# Antibody recognition of a DUF1428 protein

The target is a DUF1428 domain-containing protein from Bacillales, possibly represented here by a single domain. Its site is a largely helical surface near the C-terminus, and the binder is an antibody Fv. None of these binders has been made or assayed: all structures and binding effects are computed.

Target: MYLEIYLYPVLEENKEQFLKINREAERIYKEYGAIESKTFTAASIQPEYGCSGMVSAVELHESEILMLEINRYHNKDHHSQVLEKVDNDEQIEKLYNQMTKVIDVSRTVRGEFK

Starting Fv: VH: EVQLVESGGGLIQPGGSLRLSCAASGFTLSNYPMSWVRQAPGKGLEWVSVIRSSGSTKYADSVKGRFTISRDNSKNTLYLQMSSLRAEDTAVYYCARQLFFWLDYWGQGTMVTVSS VL: DIQMTQSPFTLSASVGDRVTITCRASQSIDVTVNWYQQKPGKAPKLLIYAAFRLHSGVPSRFSGSESGTDFTLTISSLQPEDFATYYCQQHKNGRTTFGQGTKVEIK

Backbone model:
């Protein structure tokens, strides 16, 4: 089991465009062998239960919501194999060019877990 | 801090060979696409080559078959092996890190002069 | 290979002027344009990414916009440190292409 997550600050007005782009990207990742690729809207990111909130880990501006993307692979080698194919896919490049206009990718937060 | 430092430039005769190096610090070089970009004296910027995180490479038509981009991940260093050099290869050569679709950090450049 | 048509090639302006530089991409829907500033003897620096986003530390007098295949860099009130050469750039299919450059000179 190998997980990769992304946290995206997204303007509320761009939510539907973001989801449209991300759903198509998820489909292509799965075609190349990703076990799972799903996107979620944040429900609770403020401090709670004696824990810090995700609001301290990501810079959110006015009118932005936080989106979570979870990608699942068998292991690190499988993750690398899928990304190599994705790296060469022209439709993925098109989608990511569109994404750079919809969100500020410089404020995206990511991590990998095993 | 992210730093890129090119070296290996110099004066070379036409038909000669030269290897440029770009030492990276402050980030893991293999996690980013890395490009060489050149600039002939008094001219604009010309992209030369990229090596992607996967290790796949692409070249400008003007250098394909003559130049080879590579990296040594253990030394965090990017290379450009140039052969069959021509006068039109005379330029300052920059290495640059790619973030998504733009080049966010550049080295200072190293000068290559191809002259008889 | 995709070509970027940048205009003007040279622009003479005074401190305080509003300056506009245009870059035309050969294809519109799937590209964006980034902008770089280069001073003599120095490496280029990223100025604007993703058509309109300012790179860290870039003054707010710089802005970018797009309309179809036309991309514009605007300096709202030119300062002495802004006399430089400006390049637009796109990325497609693993390849990077630069415009020819626009030299902004003191009038």
């Amino acid at each position: 089991m190998y997980l990769e997550i992304y946290l995206y600050p997204v303007l509320e007005e761009n939510k539907e465009q973001f989801l449209k782009i991300n759903r198509e990207a998820e489909r292509i990742y799965k075609e190349y062998g990703a076990i799972e690729s799903k996107t979620f809207t944040a429900a609770s990111i403020q401090p709670e239960y004696g824990c810090s909130g995700m609001v301290s880990a990501v810079e959110l501006h006015e009118s932005e919501i936080l989106m979570l993307e979870i990608n699942r692979y068998h292991n690190k080698d499988h993750h690398s194999q899928v990304l190599e194919k994705v790296d060469n896919d022209e439709q993925i490049e098109k989608l990511y060019n569109q994404m750079t206009k919809v969100i500020d990718v410089s404020r995206t937060v990511r991590g990998e877990f095993k | 801090e992210v730093q890129l430092v090119e070296s290996g430039g110099g004066l070379i005769q036409p038909g000669g060979s030269l290897r440029l190096s770009c030492a990276a610090s402050g980030f893991t070089l293999s996690n980013y696409p890395m490009s060489w970009v050149r600039q002939a004296p008094g001219k604009g910027l010309e992209w030369v080559s990229v090596i992607r995180s996967s290790g796949s490479t692409k070249y400008a038509d003007s250098v394909k078959g003559r130049f080879t981009i590579s990296r040594d991940n253990s030394k965090n260093t990017l290379y450009l092996q140039m052969s069959s050099l021509r006068a039109e290869d005379t330029a300052v050569y920059y290495c640059a890190r790619q973030l998504f679709f733009w080049l966010d950090y550049w080295g200072q450049g190293t000068m290559v002069t191809v002259s008889s | 290979d995709i070509q970027m048509t940048q205009s003007p090639f040279t622009l003479s302006a005074s401190v305080g002027d509003r300056v506009t530089i245009t870059c035309r991409a050969s294809q519109s829907i799937d590209v964006t344009v980034n902008w770089y500033q280069q001073k003599p003897g120095k490496a280029p620096k990223l100025l604007i990414y993703a058509a309109f986003r300012l790179h860290s530390g870039v003054p707010s007098r710089f802005s970018g916009s797009e309309s179809g295949t036309d991309f514009t860099l605007t300096i709202s009130s030119l300062q002495p440190e802004d006399f430089a050469t400006y390049y637009c750039q796109q990325h497609k299919n693993g390849r990077t292409t630069f415009g020819q450059g626009t030299k902004v000179e003191i009038k």

Numbering is sequential along each chain. H: and L: mark heavy- and light-chain residues; unprefixed residues belong to the target. Each mutant is compared with the parent, the best design so far, and its mutations are retained only if it replaces that parent.

## H:R52->M/H:F101->L/L:R53->F/L:H91->Q

H:R52 contacts D87 and hydrogen-bonds to N88, while H:F101 lies across E93, Y96, N97 and T100. L:R53 touches D104 and bonds to the backbone of T100, K101 and I103; L:H91 grazes E93 and N97. These mutations sharply reduce predicted binding. No reliable pose emerges, perhaps because both arginines' hydrogen bonds vanish together.

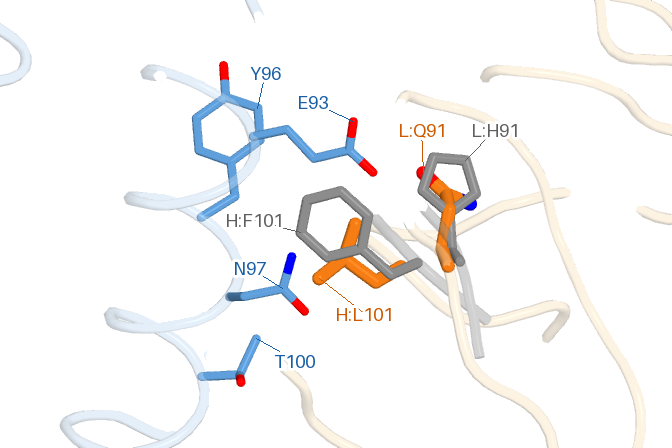
H:F101->L and L:H91->Q beside E93, Y96, N97 and T100, with old side chains gray, new ones orange and target residues blue. Each close-up shows one of several predicted models, with close polar atoms joined by dashes; the text counts only contacts that most of the models share.

## L:D30->N/L:Y49->M/L:F52->W/L:R53->Q

L:D30 forms a salt bridge with K94, and framework residue L:Y49 hydrogen-bonds to D104 and S106. L:F52 brushes K101, beside the backbone-binding L:R53. Compared with the parent, this mutant shows a large loss of predicted affinity. Its placement is uncertain, but removing two charges and a hydroxyl plausibly dismantles several polar contacts.

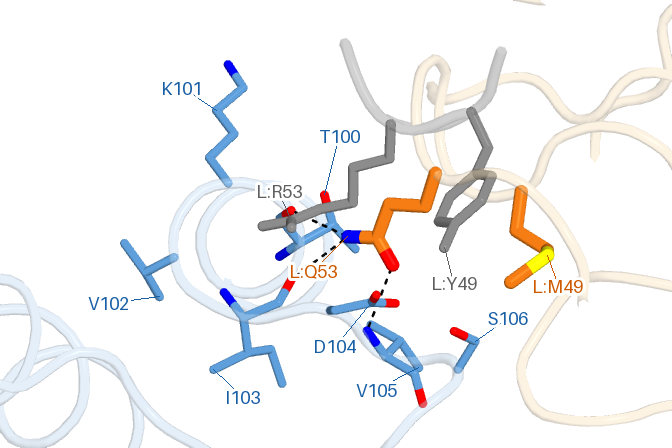
L:R53->Q and L:Y49->M beside target residues T100 through S106.

## H:S54->T/H:S56->R/H:F101->D/L:Y49->W

In CDR-H2, H:S54 touches E84 and bonds to D87, while H:S56 skims D87 and N88. H:F101 covers the helix around Y96, and L:Y49 bonds to D104 and S106. The mutant is expected to lose much of its affinity. It has no dependable pose; a carboxylate near E93 is one possible liability.

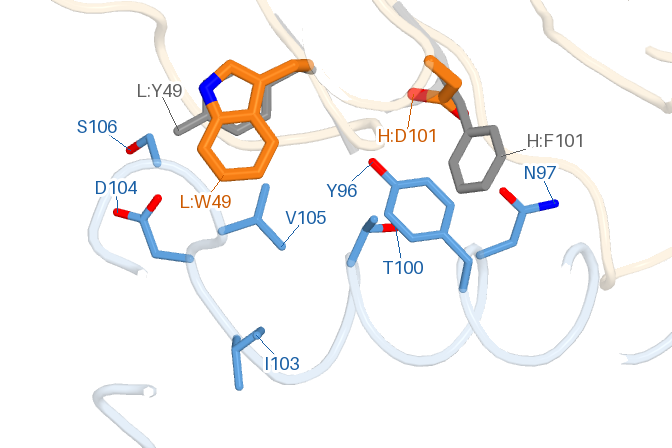
H:F101->D and L:Y49->W with Y96, N97, T100, D104 and S106.

## H:F100->I/L:D30->P/L:H91->G/L:N93->G

H:F100 rests against V105, L:D30 pairs with K94, and L:H91 is marginal. L:N93 bonds to E90 and, through its backbone, to E93. Predicted affinity is far lower than the parent's. The complex cannot be modelled confidently. Two new glycines may loosen CDR-L3, and proline cannot form the salt bridge.

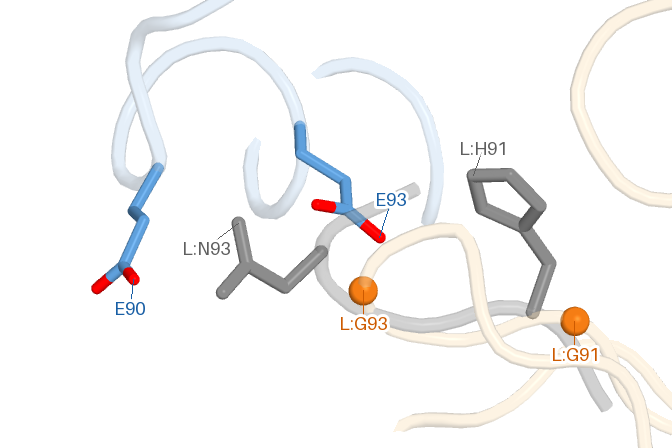
L:N93->G and L:H91->G near E90 and E93.

## H:R52->M/L:F52->R

H:R52 engages D87 and N88, whereas L:F52 only grazes K101. In the model, this pair impairs recognition. H:M52 still touches D87 but cannot supply the bond to N88, and L:R52 finds no stable partner. The backbone bond from L:V31 to K101 also disappears, so polar contacts appear to be lost without compensation.

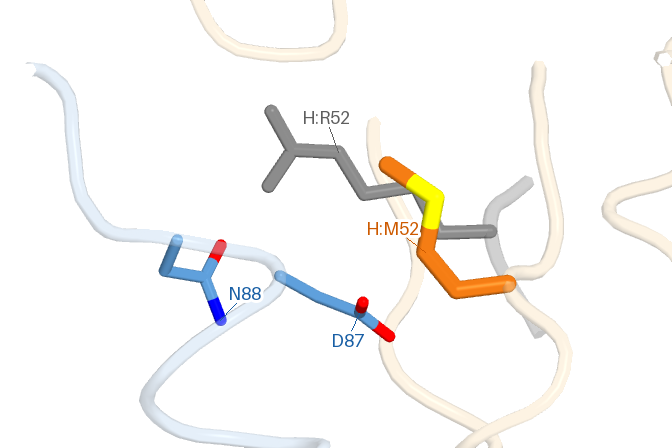
H:R52->M beside D87 and N88.

## H:F100->N/H:F101->W/L:R53->K/L:G94->A

The two CDR-H3 phenylalanines cover V105 and the helix around Y96. L:R53 binds target backbone, and the backbone of L:G94 bonds to E93. Introduced together, the mutations severely impair predicted binding. No trustworthy pose identifies the cause, although asparagine is a poor chemical match for V105.

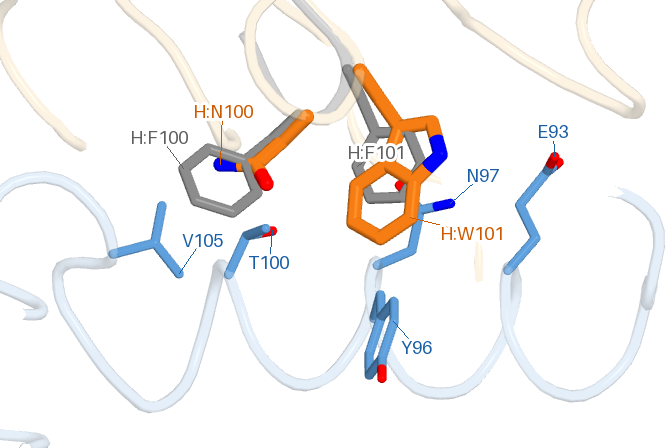
H:F101->W and H:F100->N, overlaid on the parent's pose, with E93, Y96, N97, T100 and V105.

## L:V31->I/L:H91->Q

L:V31 bonds to K101 through its backbone, and L:H91 lightly contacts E93 and N97. This pair boosts predicted binding, and the mutant becomes the parent. L:I31 keeps the backbone bond, L:Q91 skims E93, and L:D30 gains a hydrogen bond to Q98. The mutated residues' own contacts explain little; a subtle repositioning of CDR-L1 may contribute.

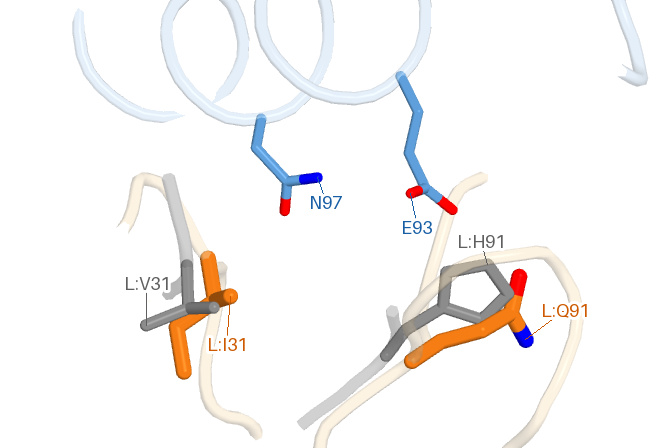
L:V31->I and L:H91->Q with E93 and N97.

## H:R52->T/L:D30->F/L:R53->D/L:G94->A

H:R52 bonds to N88, and L:D30 now engages both K94 and Q98. L:R53 binds the backbone of T100 and I103 next to D104, while L:G94 grazes E93. Relative to the parent, computed affinity falls steeply. The pose is unresolved, but aspartate at L:53 could repel D104, and phenylalanine cannot reproduce the polar bonds of L:D30.

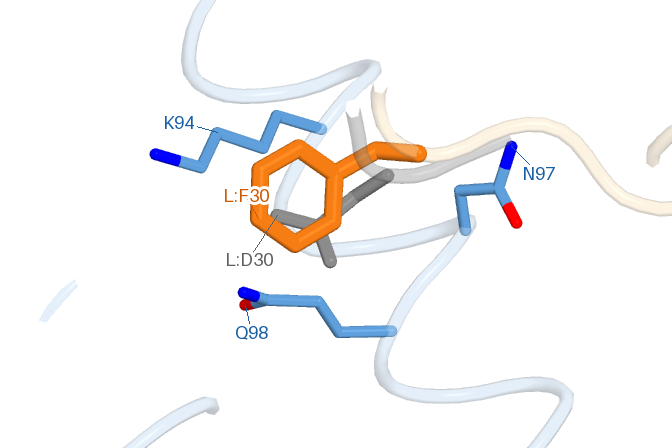
L:D30->F beside K94, N97 and Q98.

## H:L99->F/L:F52->R/L:R53->F/L:K92->H

H:L99 has no lasting target contact, and L:K92 skims E93. L:F52 leans on K101, while L:R53 touches D104 and binds the backbone of T100 and I103. The mutant is predicted to gain affinity and becomes the parent.

L:R52 now bonds to the backbone of T100 and K101, L:F53 lies against D104, and H:F99 reaches S106. L:H92 remains marginal, and the L:D30 salt bridge to K94 is lost. Both CDR-L2 mutations appeared separately in earlier, poorer mutants. Together they may succeed because arginine takes over backbone binding from its neighbor, though the exchange is not tested alone.

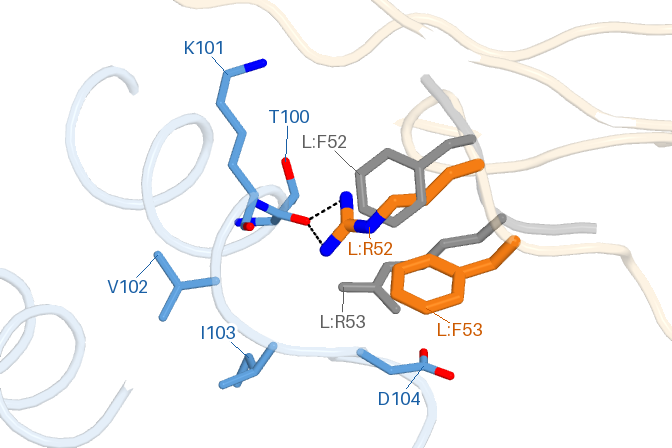
L:R53->F and L:F52->R beside target residues T100 through D104.

## H:S54->H/H:F99->R/H:F100->Y/H:F101->W

H:S54 brushes D87. Of the three phenylalanines, H:F99 touches S106, H:F100 spans Y96, T100 and V105, and H:F101 covers E93, Y96, N97 and T100. Predicted affinity is much lower for this mutant.

H:H54 reaches L83 and E84, H:R99 bonds to the S106 backbone, and H:W101 bonds to N97. However, H:Y100 retains only V105, and L:T32 loses its hydrogen bonds to N97 and T100. The bulkier CDR-H3 may disturb the fit of both chains.

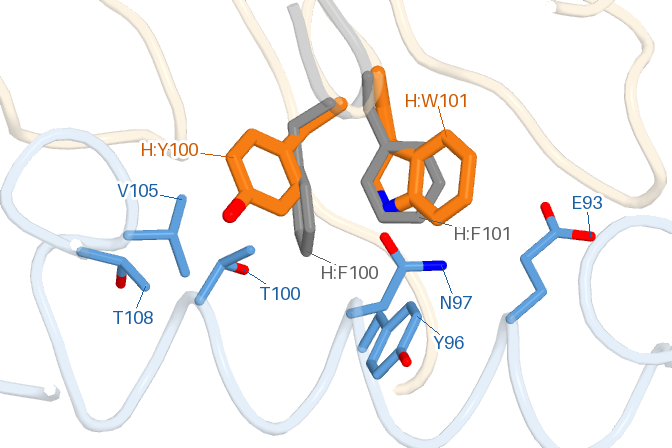
H:F101->W and H:F100->Y with E93, Y96, N97, T100, V105 and T108.

## H:P33->W/H:R52->M/H:S54->A/H:F101->L

H:P33 makes no persistent contact, H:R52 bonds to N88 and the D87 backbone, and H:S54 grazes D87. H:F101 spans the helix from E93 to T100. According to the model, these mutations enhance recognition, and the mutant becomes the parent.

H:W33 and H:M52 both rest against D87, H:A54 meets L83 and E84, and H:L101 keeps Y96 and N97. New hydrogen bonds join H:S56 to N88 and L:Q91 to E93, although L:T32 loses bonds. Added packing and the replacement bond to N88 may explain why H:M52 is accommodated here, unlike before.

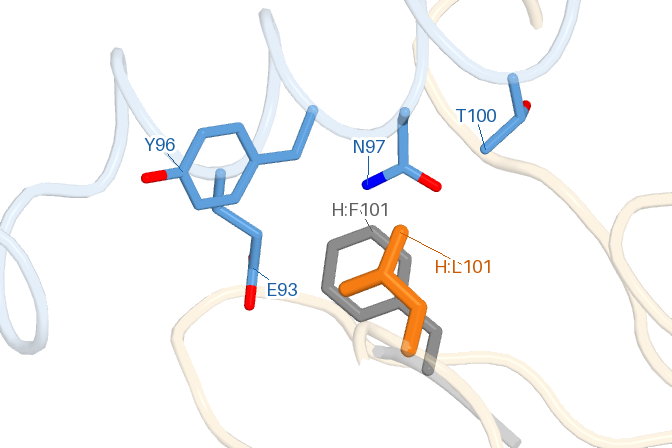
H:F101->L beside E93, Y96, N97 and T100.

## H:S56->F/H:L101->F/L:Y49->E/L:G94->N

H:S56 bonds to N88, H:L101 touches Y96 and N97, L:Y49 engages D104 and S106, and the L:G94 backbone bonds to E93. In this parent, the mutations greatly impair predicted binding.

H:F101 recovers its broad footprint, and L:N94 adds a bond to the D87 backbone. But H:F56 trades the N88 bond for packing, and L:E49, while still bonded to S106, places negative charge beside D104. That repulsion probably contributes to the loss.

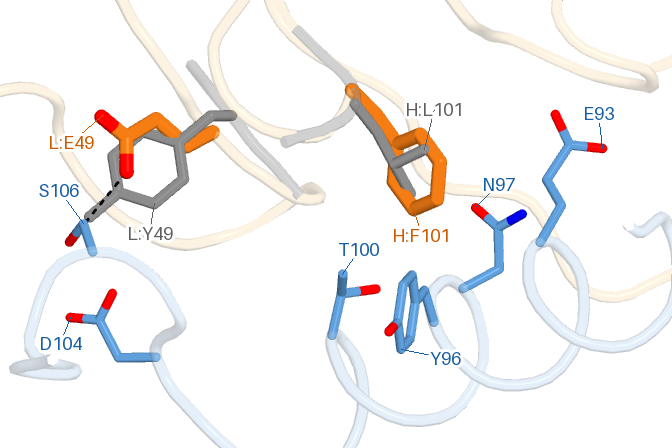
H:L101->F and L:Y49->E with E93, Y96, N97, T100, D104 and S106.

## H:S56->A/H:L101->K

H:S56 supplies a hydrogen bond to N88, and H:L101 nonpolar contact with Y96 and N97. The pair markedly reduces predicted binding. H:K101 forms a salt bridge with E93 but leaves Y96, H:A56 loses its hold, and H:M52 and H:A54 lose their packing. An exposed ion pair apparently cannot offset the release of CDR-H2.

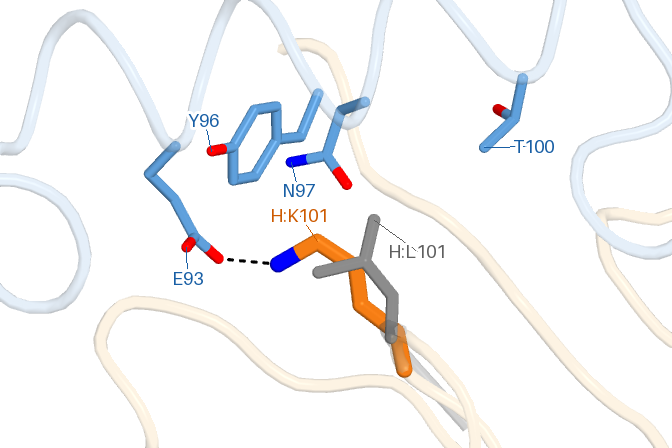
H:L101->K beside E93, Y96, N97 and T100.

## H:F99->Y/L:D30->E/L:R52->L/L:N93->R

H:F99 touches S106, and L:D30 bonds to Q98. L:R52 binds the T100 backbone and leans on K101, while L:N93 contacts E90 and E93. Against the parent, this mutant shows a loss of predicted affinity.

L:E30 preserves the Q98 bond, and L:R93 adds a salt bridge with E90. However, H:Y99 only skims the target and L:L52 disengages. With phenylalanine at L:53, neither position can now offer a side-chain hydrogen bond, a likely cost.

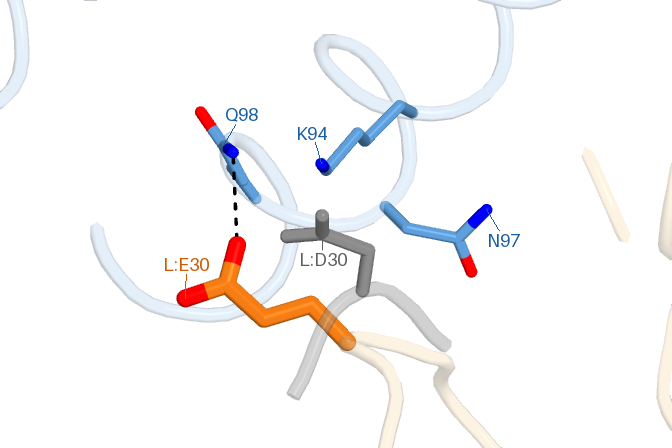
L:D30->E beside K94, N97 and Q98.

## H:W33->N/H:F100->A/L:D30->Q/L:H92->D

H:W33 rests against D87, and H:F100 spans Y96, T100 and V105. L:D30 bonds to Q98, and L:H92 grazes E93. The mutant is expected to lose affinity heavily. H:N33 disengages, H:A100 keeps only Y96, and L:Q30 loses the Q98 bond. L:D92 gains a backbone bond to E93, probably too little to replace two aromatic surfaces.

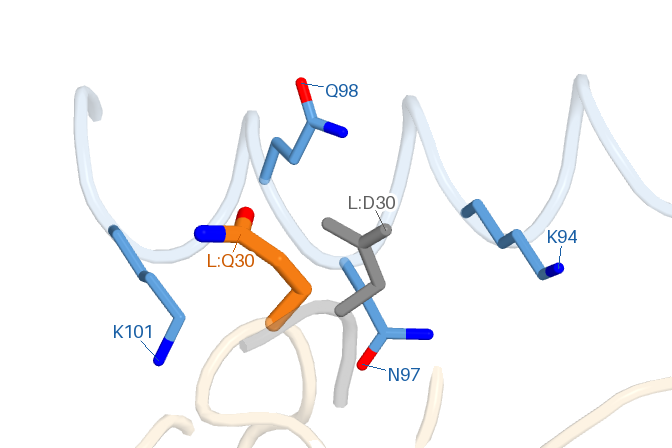
L:D30->Q beside K94, N97, Q98 and K101.

## What the target asks of a binder

The best design carries H:P33->W/H:R52->M/H:S54->A/H:L99->F/H:F101->L and L:V31->I/L:F52->R/L:R53->F/L:H91->Q/L:K92->H. It has a confidently modelled interface and is predicted to bind far better than the starting Fv.

Final Fv: VH: EVQLVESGGGLIQPGGSLRLSCAASGFTLSNYWMSWVRQAPGKGLEWVSVIMSAGSTKYADSVKGRFTISRDNSKNTLYLQMSSLRAEDTAVYYCARQFFLWLDYWGQGTMVTVSS VL: DIQMTQSPFTLSASVGDRVTITCRASQSIDITVNWYQQKPGKAPKLLIYAARFLHSGVPSRFSGSESGTDFTLTISSLQPEDFATYYCQQQHNGRTTFGQGTKVEIK

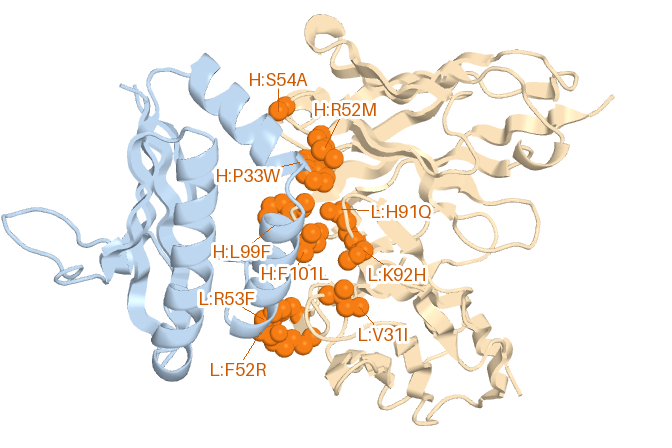
The final complex, with the target pale blue, the binder pale orange and side chains that differ from the start as orange spheres.

The predictions favor nonpolar heavy-chain packing along the helical surface: H:W33 and H:M52 against D87, small H:A54 by L83 and E84, H:F99 at S106, H:F100 across Y96, T100 and V105, and H:L101 against Y96 and N97. The hydroxyl of H:S56 secures N88.

From the light chain they favor mostly polar contacts: an arginine in CDR-L2 that reaches the T100 backbone, here L:R52 beside L:F53; L:Y49 at D104 and S106; L:D30 at Q98; and L:E66 paired with K101. L:Q91 and the CDR-L3 backbone hold E93, while the CDR-L1 backbone holds N97 and K101.

They disfavor acidic residues near D104, charge or tryptophan at H:101, replacement of H:F100, and removal of the hydrogen bonds to N88 or the T100 backbone without a substitute. A new salt bridge does not guarantee a predicted gain. Because every mutant combines mutations, these preferences are inferences that depend on the neighboring residues.